The target, an HPt domain-containing protein from Aeromonadaceae: MLNWQQLQDQLPLLDNEQLSKMSQELGEPVLLRLLAVFLNDGQTQGQVLAQAYSAKDYVQMARSCHSLTAACGSYGAVRCQFLSEKLEQSAKQLDEALINQQFTAWQMALSETLALVKERLHQANS

The starting binder, a nanobody numbered sequentially along its chain: QVQLVESGGGVVQTGDSLMLSCTVSGHTSNIFAAGWFRQTPRKQREFVAAINVGNGNTIYGNSVKGRFTVSRDNAKNMVYLRMNSLKPEDTAVYFCAVDEYGVEISSKERFYDYWGQGTQVTVSS

This is the structural model for those sequences.
């Protein structure tokens, strides 16, 4: 049975099939505008979660993770979605050791995901 | 669109101090962090230092820790690199860079979206 670390390693940062379907349905210019919204929201919610983590405010962590799960799912950010779900559960359970491990993984995954989104937006604007 | 211009480079002697400046202009409202990197002809670009512009937290490359200080003046949209106890190994082109929409401060150049053209620092033995 795979643990959460092994499971998250099997997930891509972005689901390119989901993004392709969104581009077909909405048009690429609309998708890019929505990705720009995701970039800003991800940065804002990521900072709120990091501040809550530093303050050991597990209630705020769970709230932020809940919002991030929905936002990540909307744009195919499947690794961050998975980690946000797990971190929400750990925060609600007050499992401090698991919170520390999952926050570290979440922070790396979010940073990498936002970097990919930035690259796509920069390429489109070039 | 963000523009960066480095200044303050030059030729100095081993043991000298030098301060580099980076002027950041354009649409600056989403800048999360600013960093300094350096490049020599024989090596990959090396991380030097970075600062979170909101909270002032910093990180440093191992080769410059204790000798270099990164700082920011938010009112002037300036980022600085104070370099003390310079060595010939510090000879390089120094680049200022900014990370837009970041969520953690990073030493990896792929997270930095806008770059200056660089300023040469030469340290004579």
């Amino acid at each position: 049975m795979l643990n959460w670390q092994q499971l998250q390693d099997q997930l891509p940062l972005l689901d390119n099939e989901q993004l392709s379907k969104m581009s077909q349905e909405l048009g690429e210019p609309v998708l890019l505008r929505l990705l720009a919204v995701f970039l800003n929201d991800g940065q804002t919610q990521g900072q709120v979660l990091a501040q809550a983590y530093s303050a050991k405010d597990y209630v705020q962590m769970a709230r932020s993770c809940h919002s991030l799960t929905a936002a990540c799912g909307s744009y195919g950010a499947v690794r961050c979605q998975f980690l946000s779900e797990k971190l929400e559960q750990s925060a609600k359970q007050l499992d401090e050791a698991l919170i520390n491990q999952q926050f570290t993984a979440w922070q790396m995954a979010l940073s990498e995901t936002l970097a990919l989104v930035k690259e796509r937006l920069h390429q489109a604007n070039s | 669109q963000v523009q960066l211009v480095e200044s303050g480079g030059g030729v100095v002697q081993t043991g000298d101090s030098l301060m580099l400046s980076c002027t950041v202009s354009g649409h600056t409202s989403n800048i999360f962090a600013a960093g300094w990197f350096r490049q020599t002809p024989r090596k990959q670009r090396e991380f030097v230092a970075a600062i979170n512009v909101g909270n002032g937290n910093t990180i440093y490359g191992n080769s410059v820790k204790g000798r270099f200080t990164v700082s920011r003046d938010n009112a002037k949209n300036m980022v600085y690199l104070r370099m003390n106890s310079l060595k010939p190994e510090d000879t390089a082109v120094y680049f200022c860079a900014v990370d837009e929409y970041g969520v953690e401060i990073s030493s990896k150049e792929r997270f930095y979206d806008y770059w200056g053209q660089g300023t040469q620092v030469t340290v004579s033995s």

The site was largely helical, taking in the target's Leu39 to Gln43 and its Gln107 to His122. The nanobody met it through CDR3, where every swap below lay unless stated otherwise. Nothing here was measured: the structures were computed, and each binding outcome was inferred from them.

## Round 1

In the Glu100→Leu/Val103→Ile variant, the binder's predicted hold on the target was about the same. Position 100 hydrogen-bonded to the target's Lys118 through its backbone, which leucine could do as well as glutamate. Isoleucine kept valine's contacts with the target's Leu110 and Ser111 and also reached Gln43 and Gln107, to no evident benefit. The starting design remained the incumbent, the best design so far.

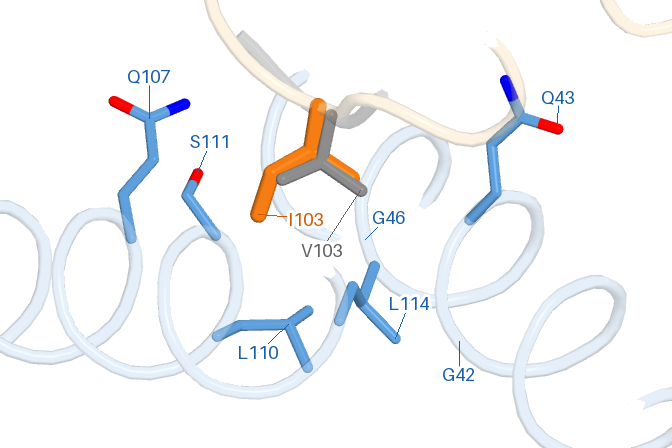
Val103→Ile near the target's Gln43, Gln107, Leu110 and Ser111, with the old side chain gray, the new one orange and target residues blue. In every panel, a dashed line is a polar contact in that particular model; only those that persist from model to model count as bonds in the text.

## Round 2

Given Gly102→Ala/Phe111→Ile/Asp113→Asn, predicted binding dropped. In the incumbent, Gly102 made a backbone hydrogen bond to the target's Gln43. The binder's Phe111 lay against the target's Ser111, Glu112 and Ala115, and its Asp113 formed a salt bridge with the target's Lys118. The variant could not be placed reliably, so the blame could not be divided. It was set aside.

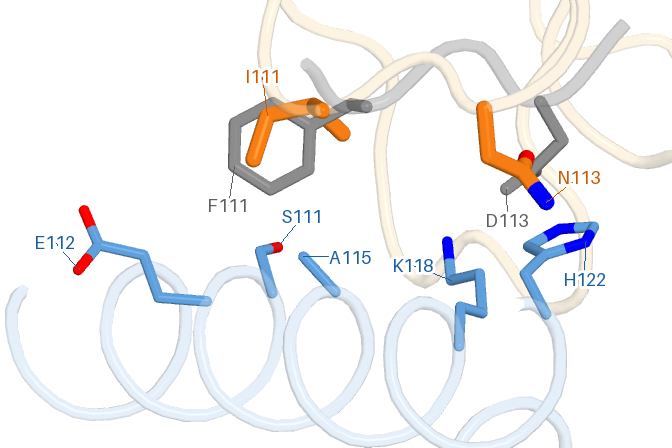
Phe111→Ile and Asp113→Asn beside the target's Ser111, Glu112, Ala115, Lys118 and His122.

## Round 3

Introducing Tyr101→Arg/Arg110→Gln impaired predicted binding. Tyr101 had rested on the target's Leu39, Asn40 and Gln43, while the binder's Arg110 paired with the target's Glu112. The swaps replaced a flat ring with a flexible cation and removed the charge needed for that salt bridge. Either could have mattered, but no dependable pose emerged, and neither was kept.

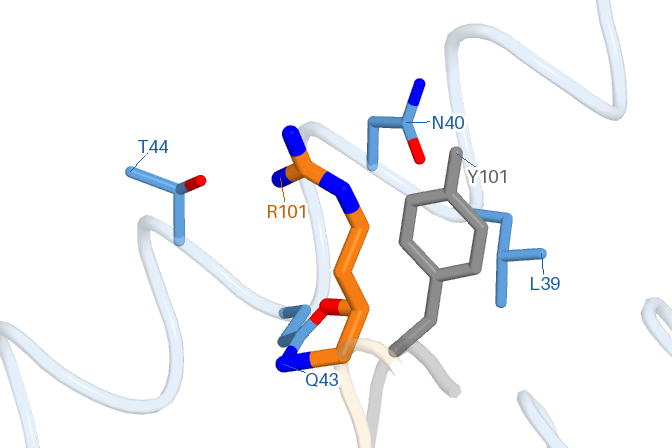
Tyr101→Arg beside the target's Leu39, Asn40, Gln43 and Thr44.

## Round 4

Tyr101→Thr weakened predicted affinity and left the binding geometry uncertain. Because this swap stood alone, it showed that the position mattered. Threonine has a hydroxyl, as tyrosine does, but it was probably too short to cover the target's Leu39 and Gln43 as the ring had. Tyrosine stayed.

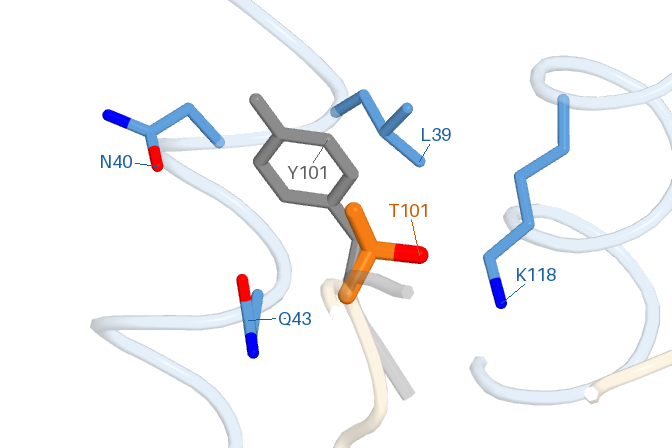
Tyr101→Thr near the target's Leu39, Asn40, Gln43 and Lys118.

## Round 5

With Val103→Asp, the binder's modelled hold was weaker, and no clear pose was found. Valine had supplied a nonpolar surface against the target's Leu110 and Ser111. A carboxylate there would have to shed water with no positive partner among those residues, a likely reason for the loss. Valine was retained.

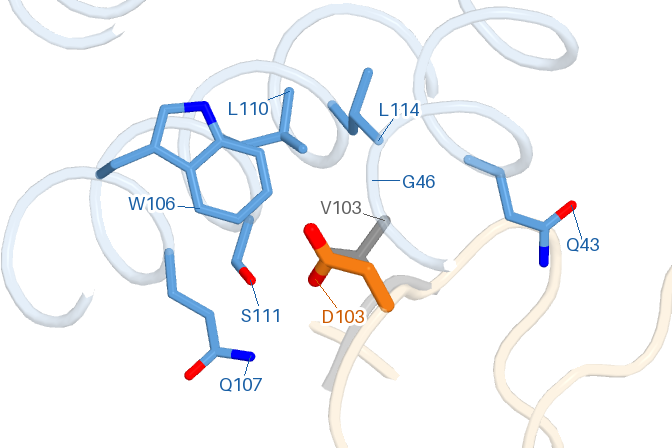
Val103→Asp, laid onto the earlier design's pose, among the target's Gln43, Gln107, Leu110, Ser111 and Leu114.

## Round 6

Predicted binding fell with Phe111→Ile/Asp113→Gly/Tyr114→Trp. The swaps removed the ring over the target's Ala115, deleted the side chain against its Lys118 and His122, and enlarged a residue that had only grazed His122. The variant had no trustworthy pose and was dropped. Ile111 had also appeared in round 2, which cast suspicion on it, though position 113 changed both times too.

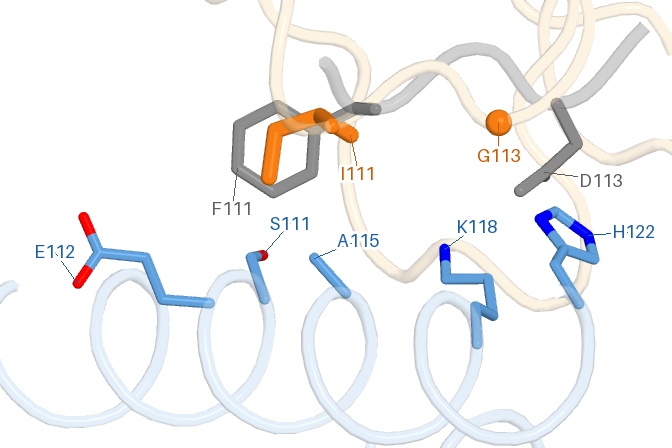
Phe111→Ile and Asp113→Gly near the target's Ser111, Glu112, Ala115, Lys118 and His122.

## Round 7

When introduced together, Tyr101→Arg/Tyr114→Trp impaired computed binding, and the complex was poorly defined. Losing the ring against the target's Leu39, Asn40 and Gln43 was a plausible cause, in line with round 4, although tryptophan's effect near the target's His122 could not be separated. The incumbent stood.

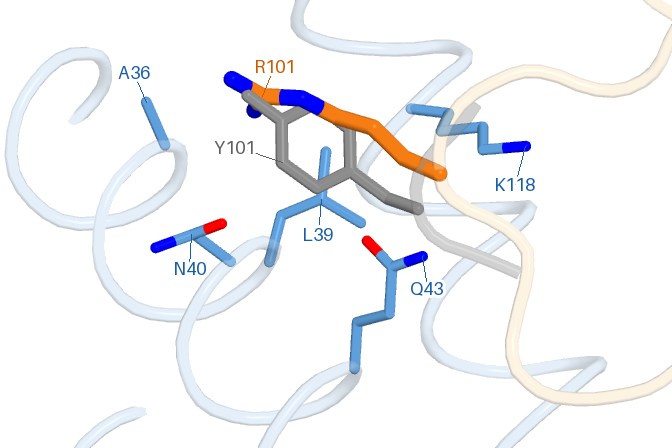
Tyr101→Arg with the target's Ala36, Leu39, Asn40, Gln43 and Lys118.

## Round 8

Glu104→Val lowered expected affinity. Glutamate had leaned on the target's Gln107 without forming a salt bridge, so its length may have counted for more than its charge. Valine is shorter and branches next to the backbone, which could have cost reach or strained the loop. No convincing pose was available to settle this, and the swap was discarded.

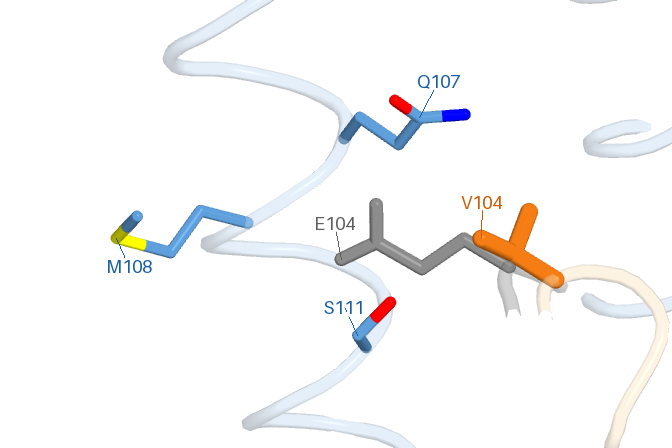
Glu104→Val, laid onto the earlier design's pose, beside the target's Gln107, Met108 and Ser111.

## Round 9

In the Phe111→Tyr/Asp113→Leu variant, the predicted hold was stronger. Tyrosine preserved phenylalanine's packing on the target's Ser111, Glu112 and Ala115, and its backbone hydrogen bond to Lys118. Leucine gave up the salt bridge to the target's Lys118 but still touched that residue and His122, perhaps suiting the lysine's hydrocarbon stem. Elsewhere, the binder's Lys108 gained a salt bridge with the target's Glu112. Neither swap could be credited alone, and both entered the new incumbent.

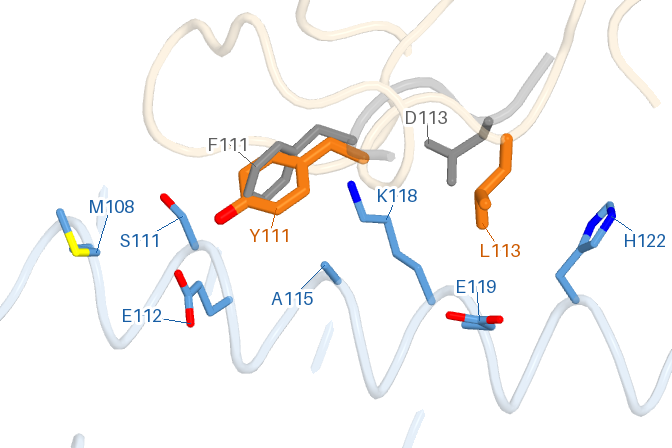
Phe111→Tyr and Asp113→Leu along the target's Ser111, Glu112, Ala115, Lys118 and His122.

## Round 10

Given Glu104→Gly, modelled binding declined and the pose became uncertain. Glycine left no side chain to meet the target's Gln107 and probably loosened the loop. Together with round 8, this suggested that the position needed some length. Glutamate stayed in the incumbent.

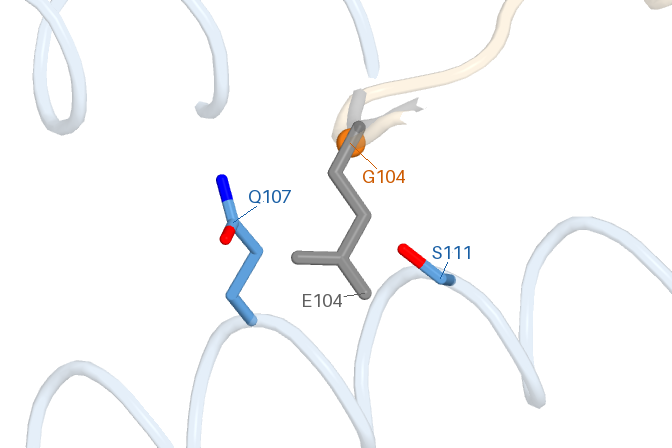
Glu104→Gly near the target's Gln107 and Ser111.

## Round 11

Introducing Tyr111→His improved predicted binding. Histidine kept the packing on the target's Ser111, Glu112 and Ala115 and the backbone bond to Lys118, while adding a hydrogen bond to Glu112. The binder's Lys108 now packed against that glutamate as well. The smaller ring apparently offered both a flat face and a donor well placed for the carboxylate. This variant became the incumbent.

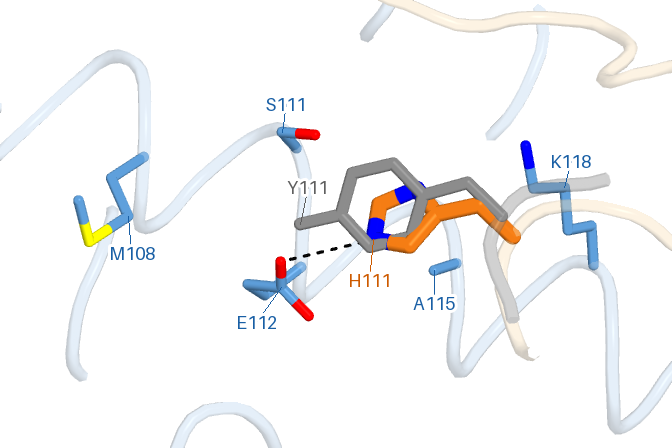
Tyr111→His among the target's Met108, Ser111, Glu112, Ala115 and Lys118.

## Round 12

Tyr101→Phe/Gly102→Leu greatly weakened predicted affinity, leaving no credible pose. The first swap removed only a hydroxyl from the ring on the target's Leu39, Asn40 and Gln43. The second added bulk where the binder's backbone came close enough to hydrogen-bond to that Gln43. Crowding there seemed the likelier cause, though this round could not isolate it. Both were rejected.

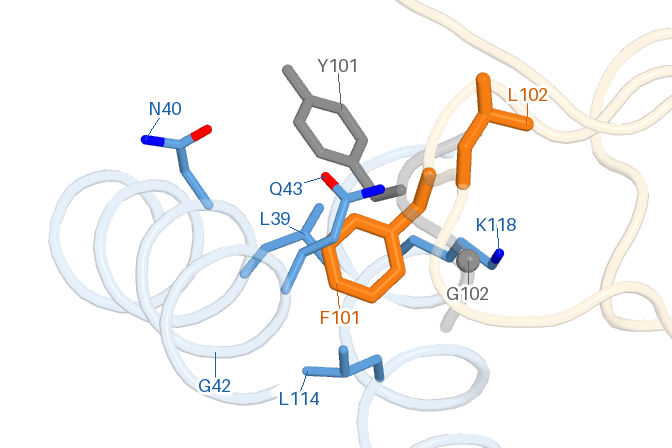
Tyr101→Phe and Gly102→Leu, laid onto the earlier design's pose, near the target's Leu39, Asn40, Gly42 and Gln43.

## Round 13

In the Phe32→Tyr/Ala34→Met/Glu104→Leu variant, the computed hold was far stronger. The first two swaps lay in CDR1: position 32 only brushed the target's Gln43 before and after, and position 34 had no lasting target contact in either form. Leu104 kept the contacts that glutamate had by then made with the target's Gln107 and Ser111, and added Met108.

Leucine reaches farther than valine or glycine and suits a methionine neighbor, making it the most visible explanation. The CDR1 swaps might still have helped indirectly, perhaps by supporting CDR3. All three passed into the incumbent.

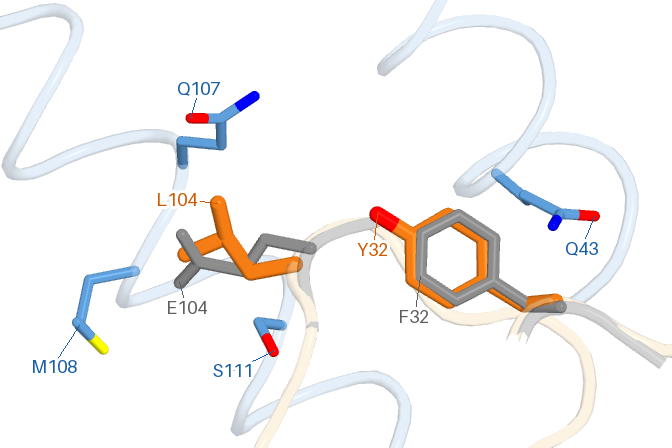
Glu104→Leu and Phe32→Tyr with the target's Gln43, Gln107, Met108 and Ser111.

## Round 14

Predicted binding dropped with Tyr114→Leu. The binder's Tyr114, marginal at the start, packed against the target's His122 in this incumbent, whereas leucine made no persistent contact with the target. The ring's reach and flat face probably served that histidine better, and tyrosine was kept.

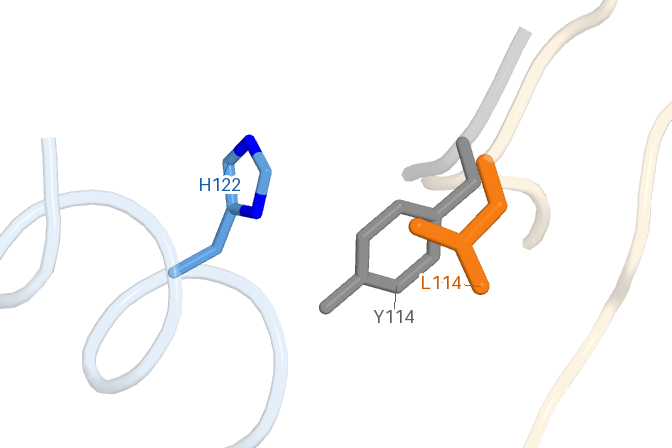
Tyr114→Leu beside the target's His122.

## Round 15

On its own, Tyr101→Phe had essentially no effect on predicted binding. Phenylalanine still covered the target's Leu39 and Gln43, though it lost Asn40, suggesting that the ring mattered more than the hydroxyl. This also pointed to Gly102→Leu as the trouble in round 12, albeit in a different background. The incumbent kept Tyr101.

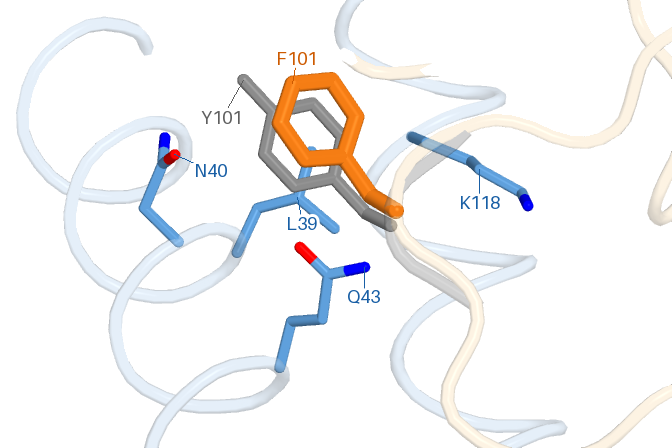
Tyr101→Phe beside the target's Leu39, Asn40, Gln43 and Lys118.

## Round 16

His111→Ala/Leu113→Asp sharply weakened expected affinity. Alanine retained the backbone bond to the target's Lys118 but lost the packing on Ser111, Glu112 and Ala115, along with the hydrogen bond to Glu112. The binder's Arg110 also lost its salt bridge to that glutamate, and its Tyr114 left the target's His122. Aspartate restored the salt bridge with the target's Lys118, which evidently did not compensate. The missing ring was a likely cause, though not an isolated one, and neither swap was kept.

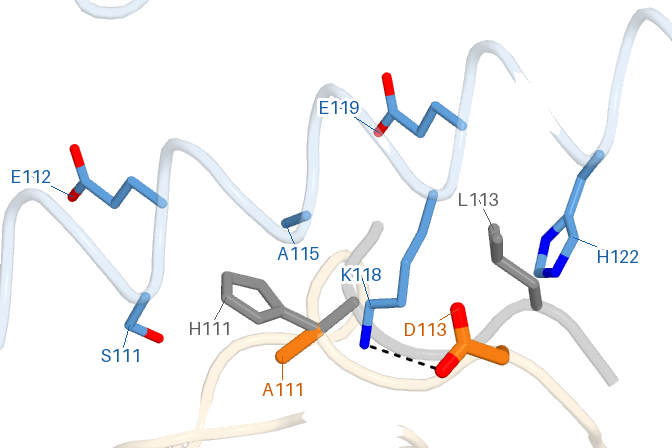
His111→Ala and Leu113→Asp along the target's Ser111, Glu112, Ala115, Lys118 and His122.

## The resulting design

The best design overall came from round 13 and differed from the start by Phe32→Tyr/Ala34→Met/Glu104→Leu/Phe111→His/Asp113→Leu. It was predicted to bind far better than the starting nanobody, with a confidently modelled interface.

Its sequence: QVQLVESGGGVVQTGDSLMLSCTVSGHTSNIYAMGWFRQTPRKQREFVAAINVGNGNTIYGNSVKGRFTVSRDNAKNMVYLRMNSLKPEDTAVYFCAVDEYGVLISSKERHYLYWGQGTQVTVSS

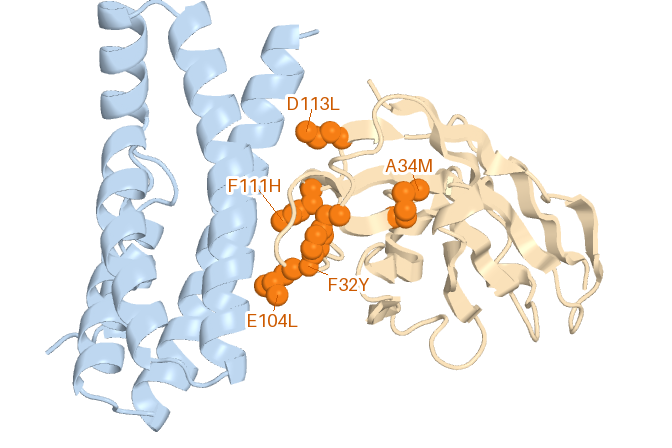
The whole final complex, with the target pale blue, the binder pale orange and the side chains that differ from the start as orange spheres.

The predictions favored a CDR3 with an aromatic ring at 101 against the target's Leu39 and Gln43, glycine at 102, and valine or isoleucine at 103 against the target's Leu110. At binder position 111 they favored a ring, best of all histidine, which could hydrogen-bond to the target's Glu112. Tyrosine at 114 suited the target's His122. Leucine at 104, toward the target's Met108, and at 113, against its Lys118 and His122, also belonged to the favored design, though each arrived with other swaps.

Salt bridges joined the binder's Asp99 to the target's Lys118, and its Lys108 and Arg110 to the target's Glu112, but none was tested alone. The predictions argued against losing the rings at binder positions 101 or 114, placing an acid at 103, or shortening 104 to valine or glycine. On the less direct evidence of combined swaps, they also disfavored enlarging Gly102 or giving up the ring at 111.